User: The target is a NifU C-terminal domain-containing protein of the NIF FeS cluster assembly system, from Bacteroidota.

Target sequence: MNESNLIERVNKGLEEIRPFLQRDGGDVTFIKVTSDSEVIIKLEGACQSCDVNQMTLKNGIEQSVKKYAPEIKIVKTL

Starting antibody Fv, numbered sequentially along each chain: VH: EVKLHQSGAELVNPGASVKISCKAPGYTLTDSIMEWVKQRPGHGLEWIGEILVEEGSTNYNEKFKDKATFTADTSSNTAYMQLSSLTSDDSAVYYCAKDDFDYWGQGTTVTVSS VL: DIELTQSPSSMYASLGERVTITCKASQDVKDRINWFQQKPGKSPKTLIYHTDKLADGVPSRFSGSGSGQDYSLIISSLEFEDMGIYYCLQDYYSPYTFGGGTKLELK

A model of the two together, with the target as the first chain:
Amino acid sequence: MNESNLIERVNKGLEEIRPFLQRDGGDVTFIKVTSDSEVIIKLEGACQSCDVNQMTLKNGIEQSVKKYAPEIKIVKTL
Amino acid sequence: EVKLHQSGAELVNPGASVKISCKAPGYTLTDSIMEWVKQRPGHGLEWIGEILVEEGSTNYNEKFKDKATFTADTSSNTAYMQLSSLTSDDSAVYYCAKDDFDYWGQGTTVTVSS
Amino acid sequence: DIELTQSPSSMYASLGERVTITCKASQDVKDRINWFQQKPGKSPKTLIYHTDKLADGVPSRFSGSGSGQDYSLIISSLEFEDMGIYYCLQDYYSPYTFGGGTKLELK
């Protein structure tokens, strides 16, 4: 797998969901893709302790990432 | 085989702090997530949280957010967990683990005097 | 938090017996179930990761299965060295959570 291509597609998924996070005062930062096809991100601002269900947020971000990078297994938040 | 080496046992007074180290001789921790786990007799295993060693980002179990602080020193290839304001409930064996719990340290026993 | 319910909490089994230990999650954990063995005075040892993947150096008599909320660890033919406490862990949803453990004793 071309890692640069994969990272680009992962970021495309993150960019798609970013406006929804920003509306609630949050944001997302890409950290890395692991060799096991896991994406590591950091949630910023209100999303760290926001009134949005964290499990729902994780699943939504993961779905958006997998839309453009279906080989990604999970999205892990730090 | 990767072996994590933790600092030695601690016997401490209530209200004190301890800092446990976790090192992987011969392996680089910079790409790793280090996990921290608590084990008390009769309470099983509890996940305390994790740190991405190179970047320094942390994820704490909310239960331990005011108790544990993770740091790492990439130059010494060592991760640390500090436990603060110790009480008898903090007496336990503490483990570090890396690479999705594939490798575990030998454990550090902390005993808080009653 | 995701609750993992292990069954049984303890059991006796004979050498050569097939042993099955279960772990039920309170919701779908996307196959992110890991199994550990712990012997007295020792740190946990990884047996199975991500439901059914055998960790390096673990005997092939150990296997895992499951999906969704229901997972199992299987020892096809019990050996004396397999006595100890077995734990499942889900590492999909934060906080990661362990099952309560299953103590396996020789009959």

Advisor: All structures and binding effects discussed here are computed predictions rather than measurements.

User: Round 1 makes S57→Q in the heavy chain (HC) and Y93→K in the light chain (LC). What happens?

Advisor: Computed binding goes down sharply. Beforehand, HC S57 in CDR-H2 rests against target L78, while LC Y93 in CDR-L3 lies against target M55 and K58 and hydrogen-bonds to N59. The variant cannot be placed reliably. Lysine beside target K58 may be repelled, though either mutation could be responsible.

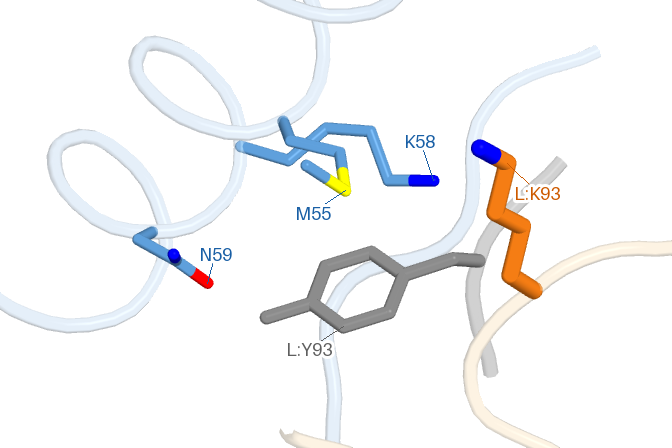
LC Y93→K is shown with target M55, K58 and N59, the old side chain in gray, the new in orange and the target residues in blue. Only one of the repeated predictions is pictured each time, with dashes for its possible hydrogen bonds; the discussion ignores those that don't recur across predictions.

User: What about LC K30→G with LC Y92→R?

Advisor: This is a much poorer predicted binder, with no dependable pose. LC K30 in CDR-L1 only grazes target N59, but LC Y92 in CDR-L3 contacts target K58, E62 and I74 and hydrogen-bonds to E62. Losing that ring and hydroxyl seems the likelier cause.

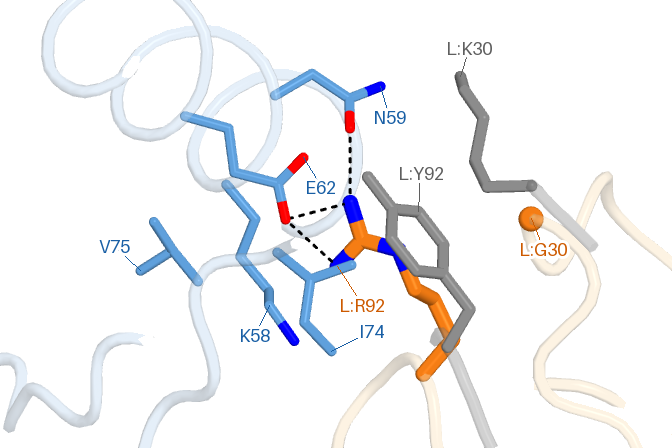
LC Y92→R and K30→G appear with target K58, N59, E62, I74 and V75.

User: And HC D31→E with LC Y93→G?

Advisor: The pair is predicted to weaken binding greatly, leaving the pose uncertain. HC D31 in CDR-H1 hardly reaches target K32, and glutamate keeps its charge. Glycine at LC 93 removes the whole side chain that meets target M55, K58 and N59, plausibly the larger loss.

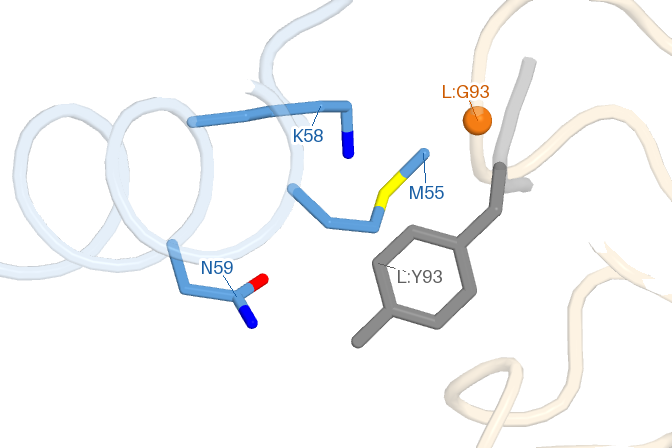
LC Y93→G is drawn beside target M55, K58 and N59.

User: How do HC E55→D and LC Y96→A fare?

Advisor: They are predicted to be very harmful, and no clear complex emerges. Alanine cannot make the hydrogen bond from LC Y96, in CDR-L3, to target K76. HC E55 in CDR-H2 only brushes target I31, but shortening it may matter too.

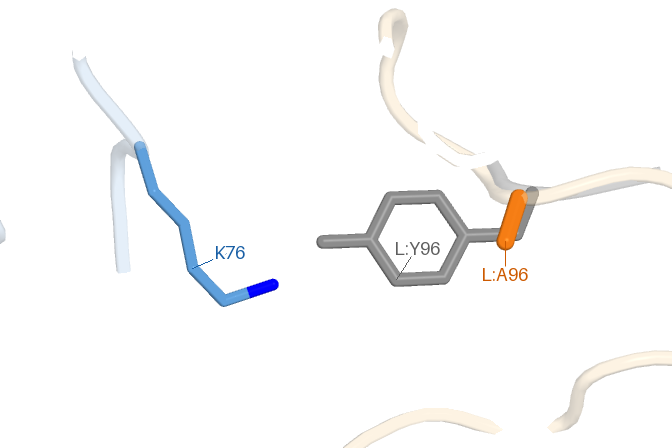
LC Y96→A is overlaid on the parent pose near target K76.

User: Round 5 combines HC S57→F and LC R32→N. What follows?

Advisor: Computed binding drops steeply, without a trustworthy pose. LC R32 in CDR-L1 forms a salt bridge with target E38 and leans on I74, and asparagine lacks both its charge and its reach. Phenylalanine might also crowd the spot where HC S57 meets target L78.

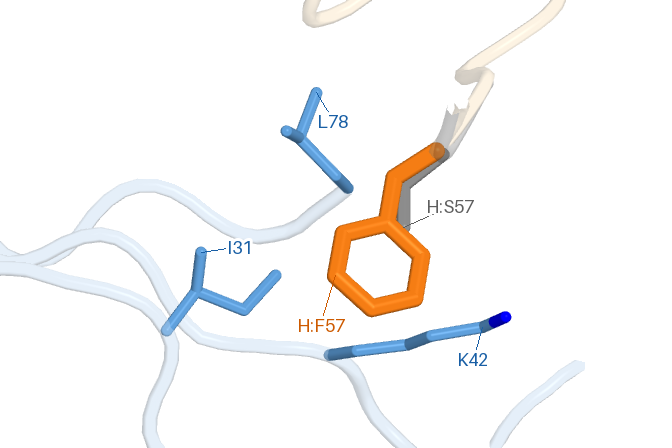
HC S57→F is overlaid on the parent pose with target I31, K42 and L78.

User: What about HC E55→Y with HC S57→G?

Advisor: The variant is predicted to bind far more weakly, and its placement is unresolved. A bulky ring replaces the acid near target I31, while glycine removes the side chain by target L78 and may loosen CDR-H2. This round cannot separate those effects.

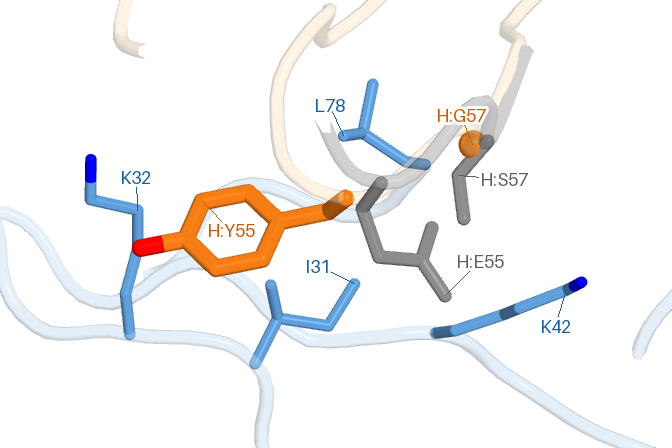
HC E55→Y and S57→G are superimposed on the parent pose with target I31, K32, K42 and L78.

User: And HC E35→S with HC D100→P?

Advisor: Computed binding goes down. HC E35 in CDR-H1 skims target K76, and HC D100 in CDR-H3 sits near the like-charged target D36 and E38. Removing that charge looks attractive, but proline may distort the loop, or HC E35 may be missed. The new pose is too uncertain to tell.

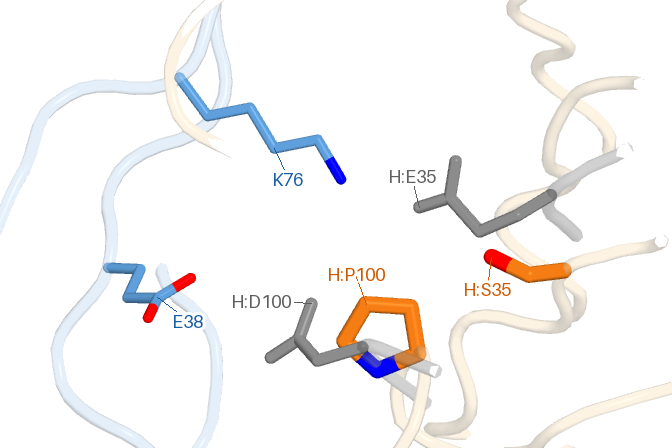
HC D100→P and E35→S appear with target E38 and K76.

User: What does HC D31→R do alone?

Advisor: It is predicted to weaken binding severely, so the starting design remains the parent sequence. An acid at the fringe of target K32 becomes a long, positive side chain. Repulsion is plausible, but there is no reliable structure to check.

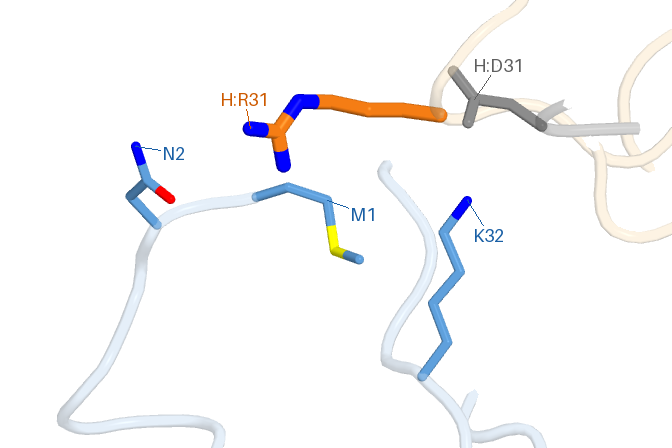
HC D31→R is shown with target M1, N2 and K32.

User: Round 9 pairs HC E50→F with HC D100→N. How does it do?

Advisor: It is predicted to bind much more tightly and becomes the parent sequence. Neutral HC N100 hydrogen-bonds to target E38 and K76, where the aspartate faces like charges. In CDR-H2, HC F50 gives up a salt bridge to target K76 but stays against L78, whose hydrophobic side chain should suit a ring. Either mutation could drive the gain.

Elsewhere, HC E55 gains packing and a salt bridge with target K32. Target K76 loses its contacts with HC I33 and LC Y96 and now lies near the positive LC R32.

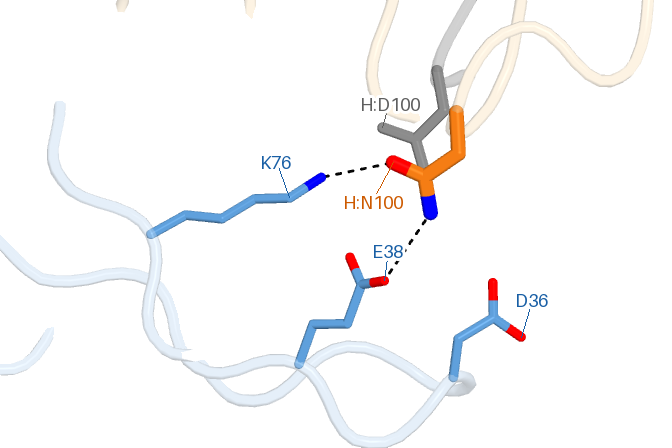
HC D100→N is drawn with target D36, E38 and K76.

User: What about LC R32→W?

Advisor: It is predicted to be helpful and is carried forward. Tryptophan loses the salt bridge to target E38, but ends the like-charge pairing with target K76 and lies against K73 as well as I74. Broader packing and less repulsion apparently outweigh the loss.

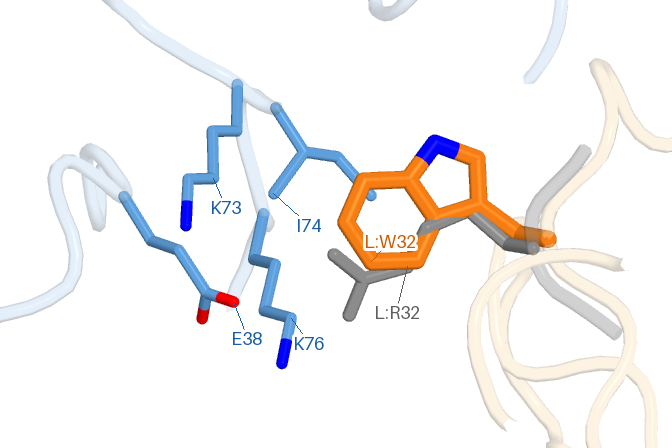
LC R32→W appears with target E38, K73, I74 and K76.

User: And LC H50→E, in CDR-L2?

Advisor: Computed binding falls a long way, so the parent sequence stays. The histidine has no consistent target contact, whereas glutamate bridges to target K66 but approaches the acidic E62, and the pose shifts. LC Y92 loses its hydrogen bond to target E62 and its packing on I74. New contacts, including HC I33 with target I40 and HC E35 with target K76, seem not to compensate.

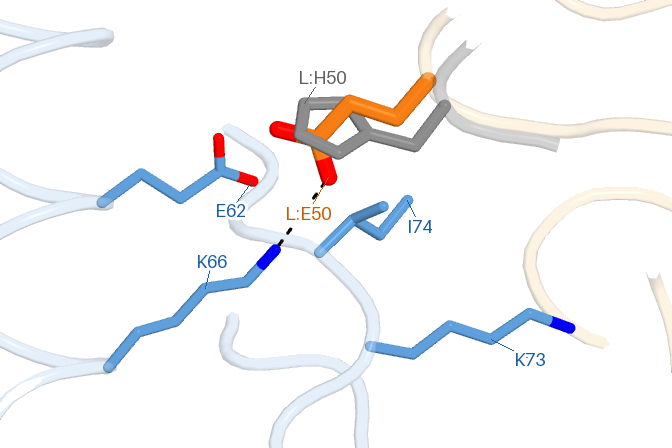
LC H50→E is shown with target E62, K66, K73 and I74, the old binder overlaid on the new pose.

User: How does HC E55→R fare?

Advisor: It gives a far poorer predicted binder with no settled pose. Reversing the charge rules out the parent's salt bridge to target K32 and probably turns attraction into repulsion.

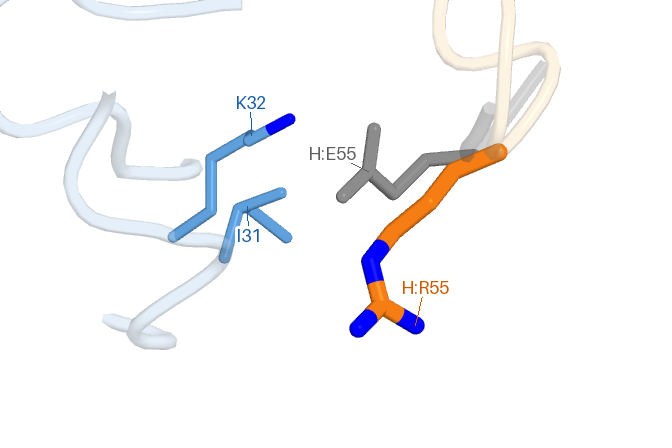
HC E55→R is overlaid on the parent pose beside target I31 and K32.

User: What about HC S57→P?

Advisor: It is predicted to be very harmful, and the complex is poorly defined. Serine fits against target L78, while proline restricts the backbone and may reshape CDR-H2 there.

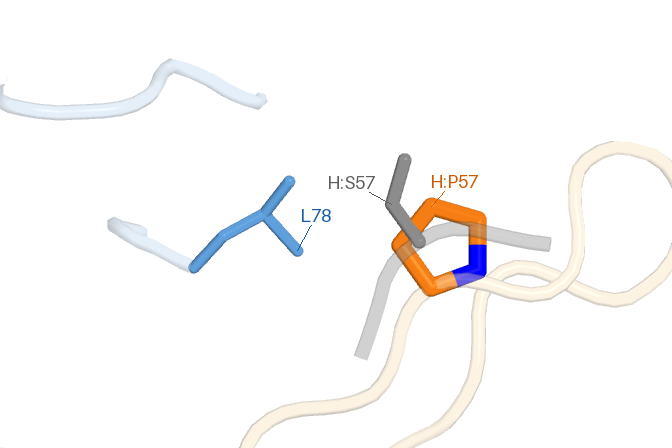
HC S57→P is drawn beside target L78.

User: Round 14 combines LC Q27→I and LC H50→E. What happens?

Advisor: Together they are predicted to strengthen binding, and both enter the parent sequence. LC E50 now forms a salt bridge with target K73, and LC Y92 regains a backbone hydrogen bond to target K58, although LC K53 nears the like-charged target K73.

Only LC Q27→I, in CDR-L1, distinguishes this variant from that of round 11. Glutamine and isoleucine both touch target M55, so that contact alone does not explain the reversal. A more hydrophobic fit may help hold the pose.

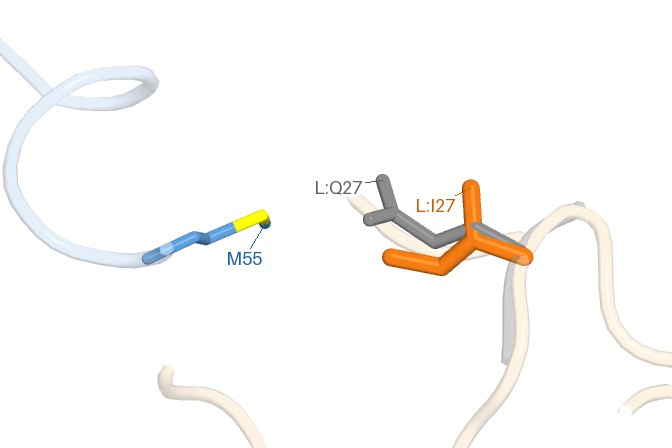
LC Q27→I is shown with target M55.

User: And LC D91→N with LC Y92→K?

Advisor: Computed binding goes down heavily, with no credible placement. LC D91 scarcely meets target I74, whereas LC Y92 nestles against target K58, E62 and I74 and hydrogen-bonds to K58, N59 and E62. A flexible lysine probably cannot reproduce that network, though the neighboring mutation may contribute.

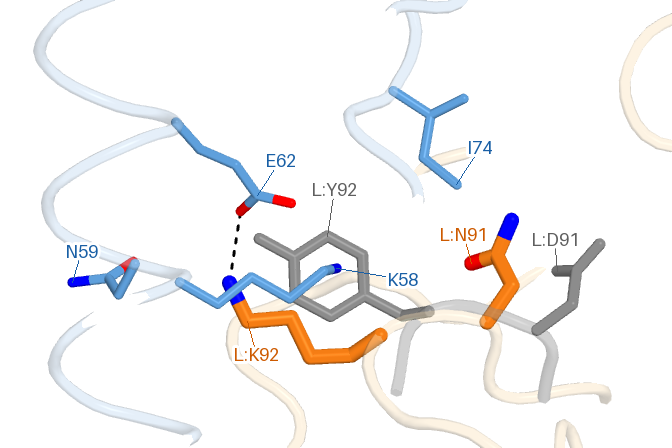
LC Y92→K and D91→N appear with target K58, N59, E62 and I74.

User: What do LC I27→D and LC Y93→L do?

Advisor: They are predicted to weaken binding and are not kept. Aspartate still touches target M55, but a charge probably suits it less well. Leucine contacts target Q54 and M55 without tyrosine's packing on K58 or hydrogen bond to N59. LC Y92 also trades packing on target E62 for M55.

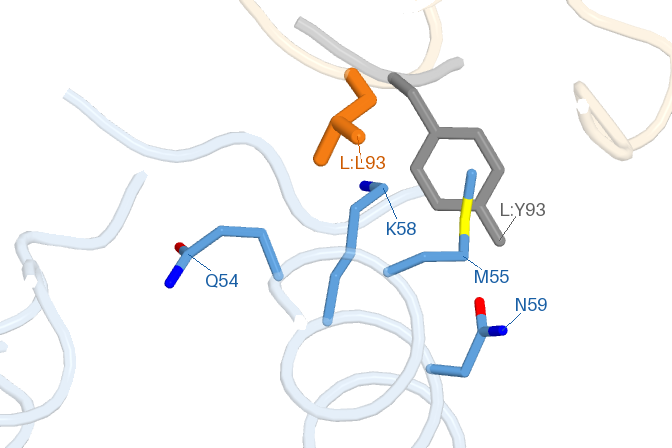
LC Y93→L is drawn with target Q54, M55, K58 and N59.

User: What about HC E55→Y alone?

Advisor: It is predicted to bind much more weakly, and its pose is unclear. Tyrosine could lie along target K32 but cannot form glutamate's salt bridge, which suggests that the charge matters.

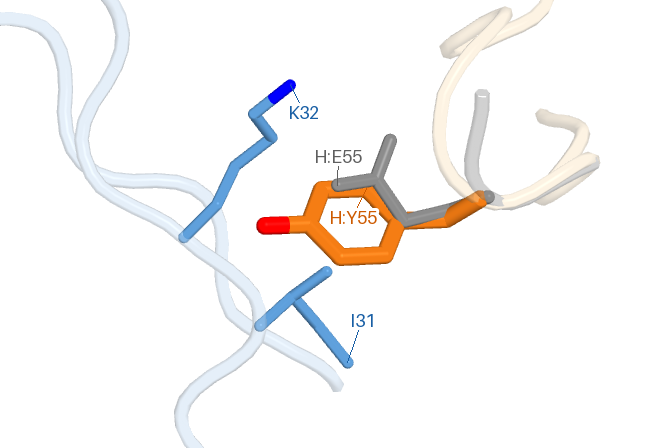
HC E55→Y is superimposed on the parent pose near target I31 and K32.

User: Which design is best overall?

Advisor: The round 14 design, carrying HC E50→F and D100→N with LC Q27→I, R32→W and H50→E. It is predicted to bind far more tightly than the start, through a confidently modelled interface.

Its sequence: VH: EVKLHQSGAELVNPGASVKISCKAPGYTLTDSIMEWVKQRPGHGLEWIGFILVEEGSTNYNEKFKDKATFTADTSSNTAYMQLSSLTSDDSAVYYCAKDNFDYWGQGTTVTVSS VL: DIELTQSPSSMYASLGERVTITCKASIDVKDWINWFQQKPGKSPKTLIYETDKLADGVPSRFSGSGSGQDYSLIISSLEFEDMGIYYCLQDYYSPYTFGGGTKLELK

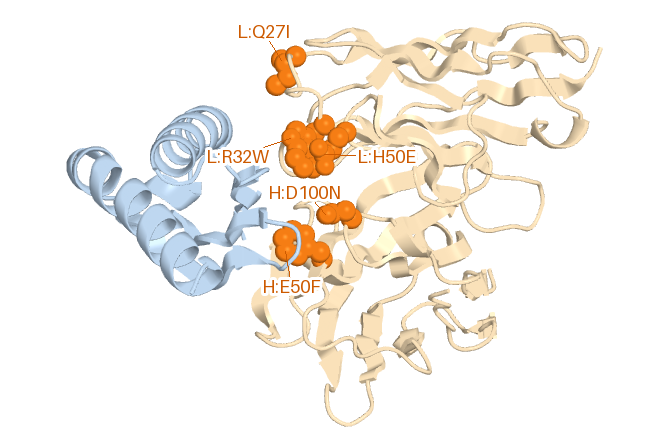
The whole final complex has the target in pale blue, the binder in pale orange and side chains that differ from the start as orange spheres.

User: What does this target want from a binder?

Advisor: On the target helix bearing M55, K58, N59 and E62, the predictions favor tyrosines at LC 92 and 93, which both pack and hydrogen-bond, with hydrophobic LC I2 and I27 against the methionine. They favor a broad ring at LC 32 over target K73 and I74. An acid at LC 50 is favored only alongside LC I27.

Target L78 is surrounded by hydrophobic HC F50 and L52 and polar HC S57 and N59. Target K32 prefers glutamate at HC 55, and the oppositely charged target E38 and K76 suit a neutral hydrogen-bonding group such as HC N100.

The predictions argue against replacing those two tyrosines, putting positive charge near target K32 or placing proline at HC 57. They also caution against judging a salt bridge in isolation, because this surface mixes acids and bases, and a charge that attracts one residue can repel its neighbor.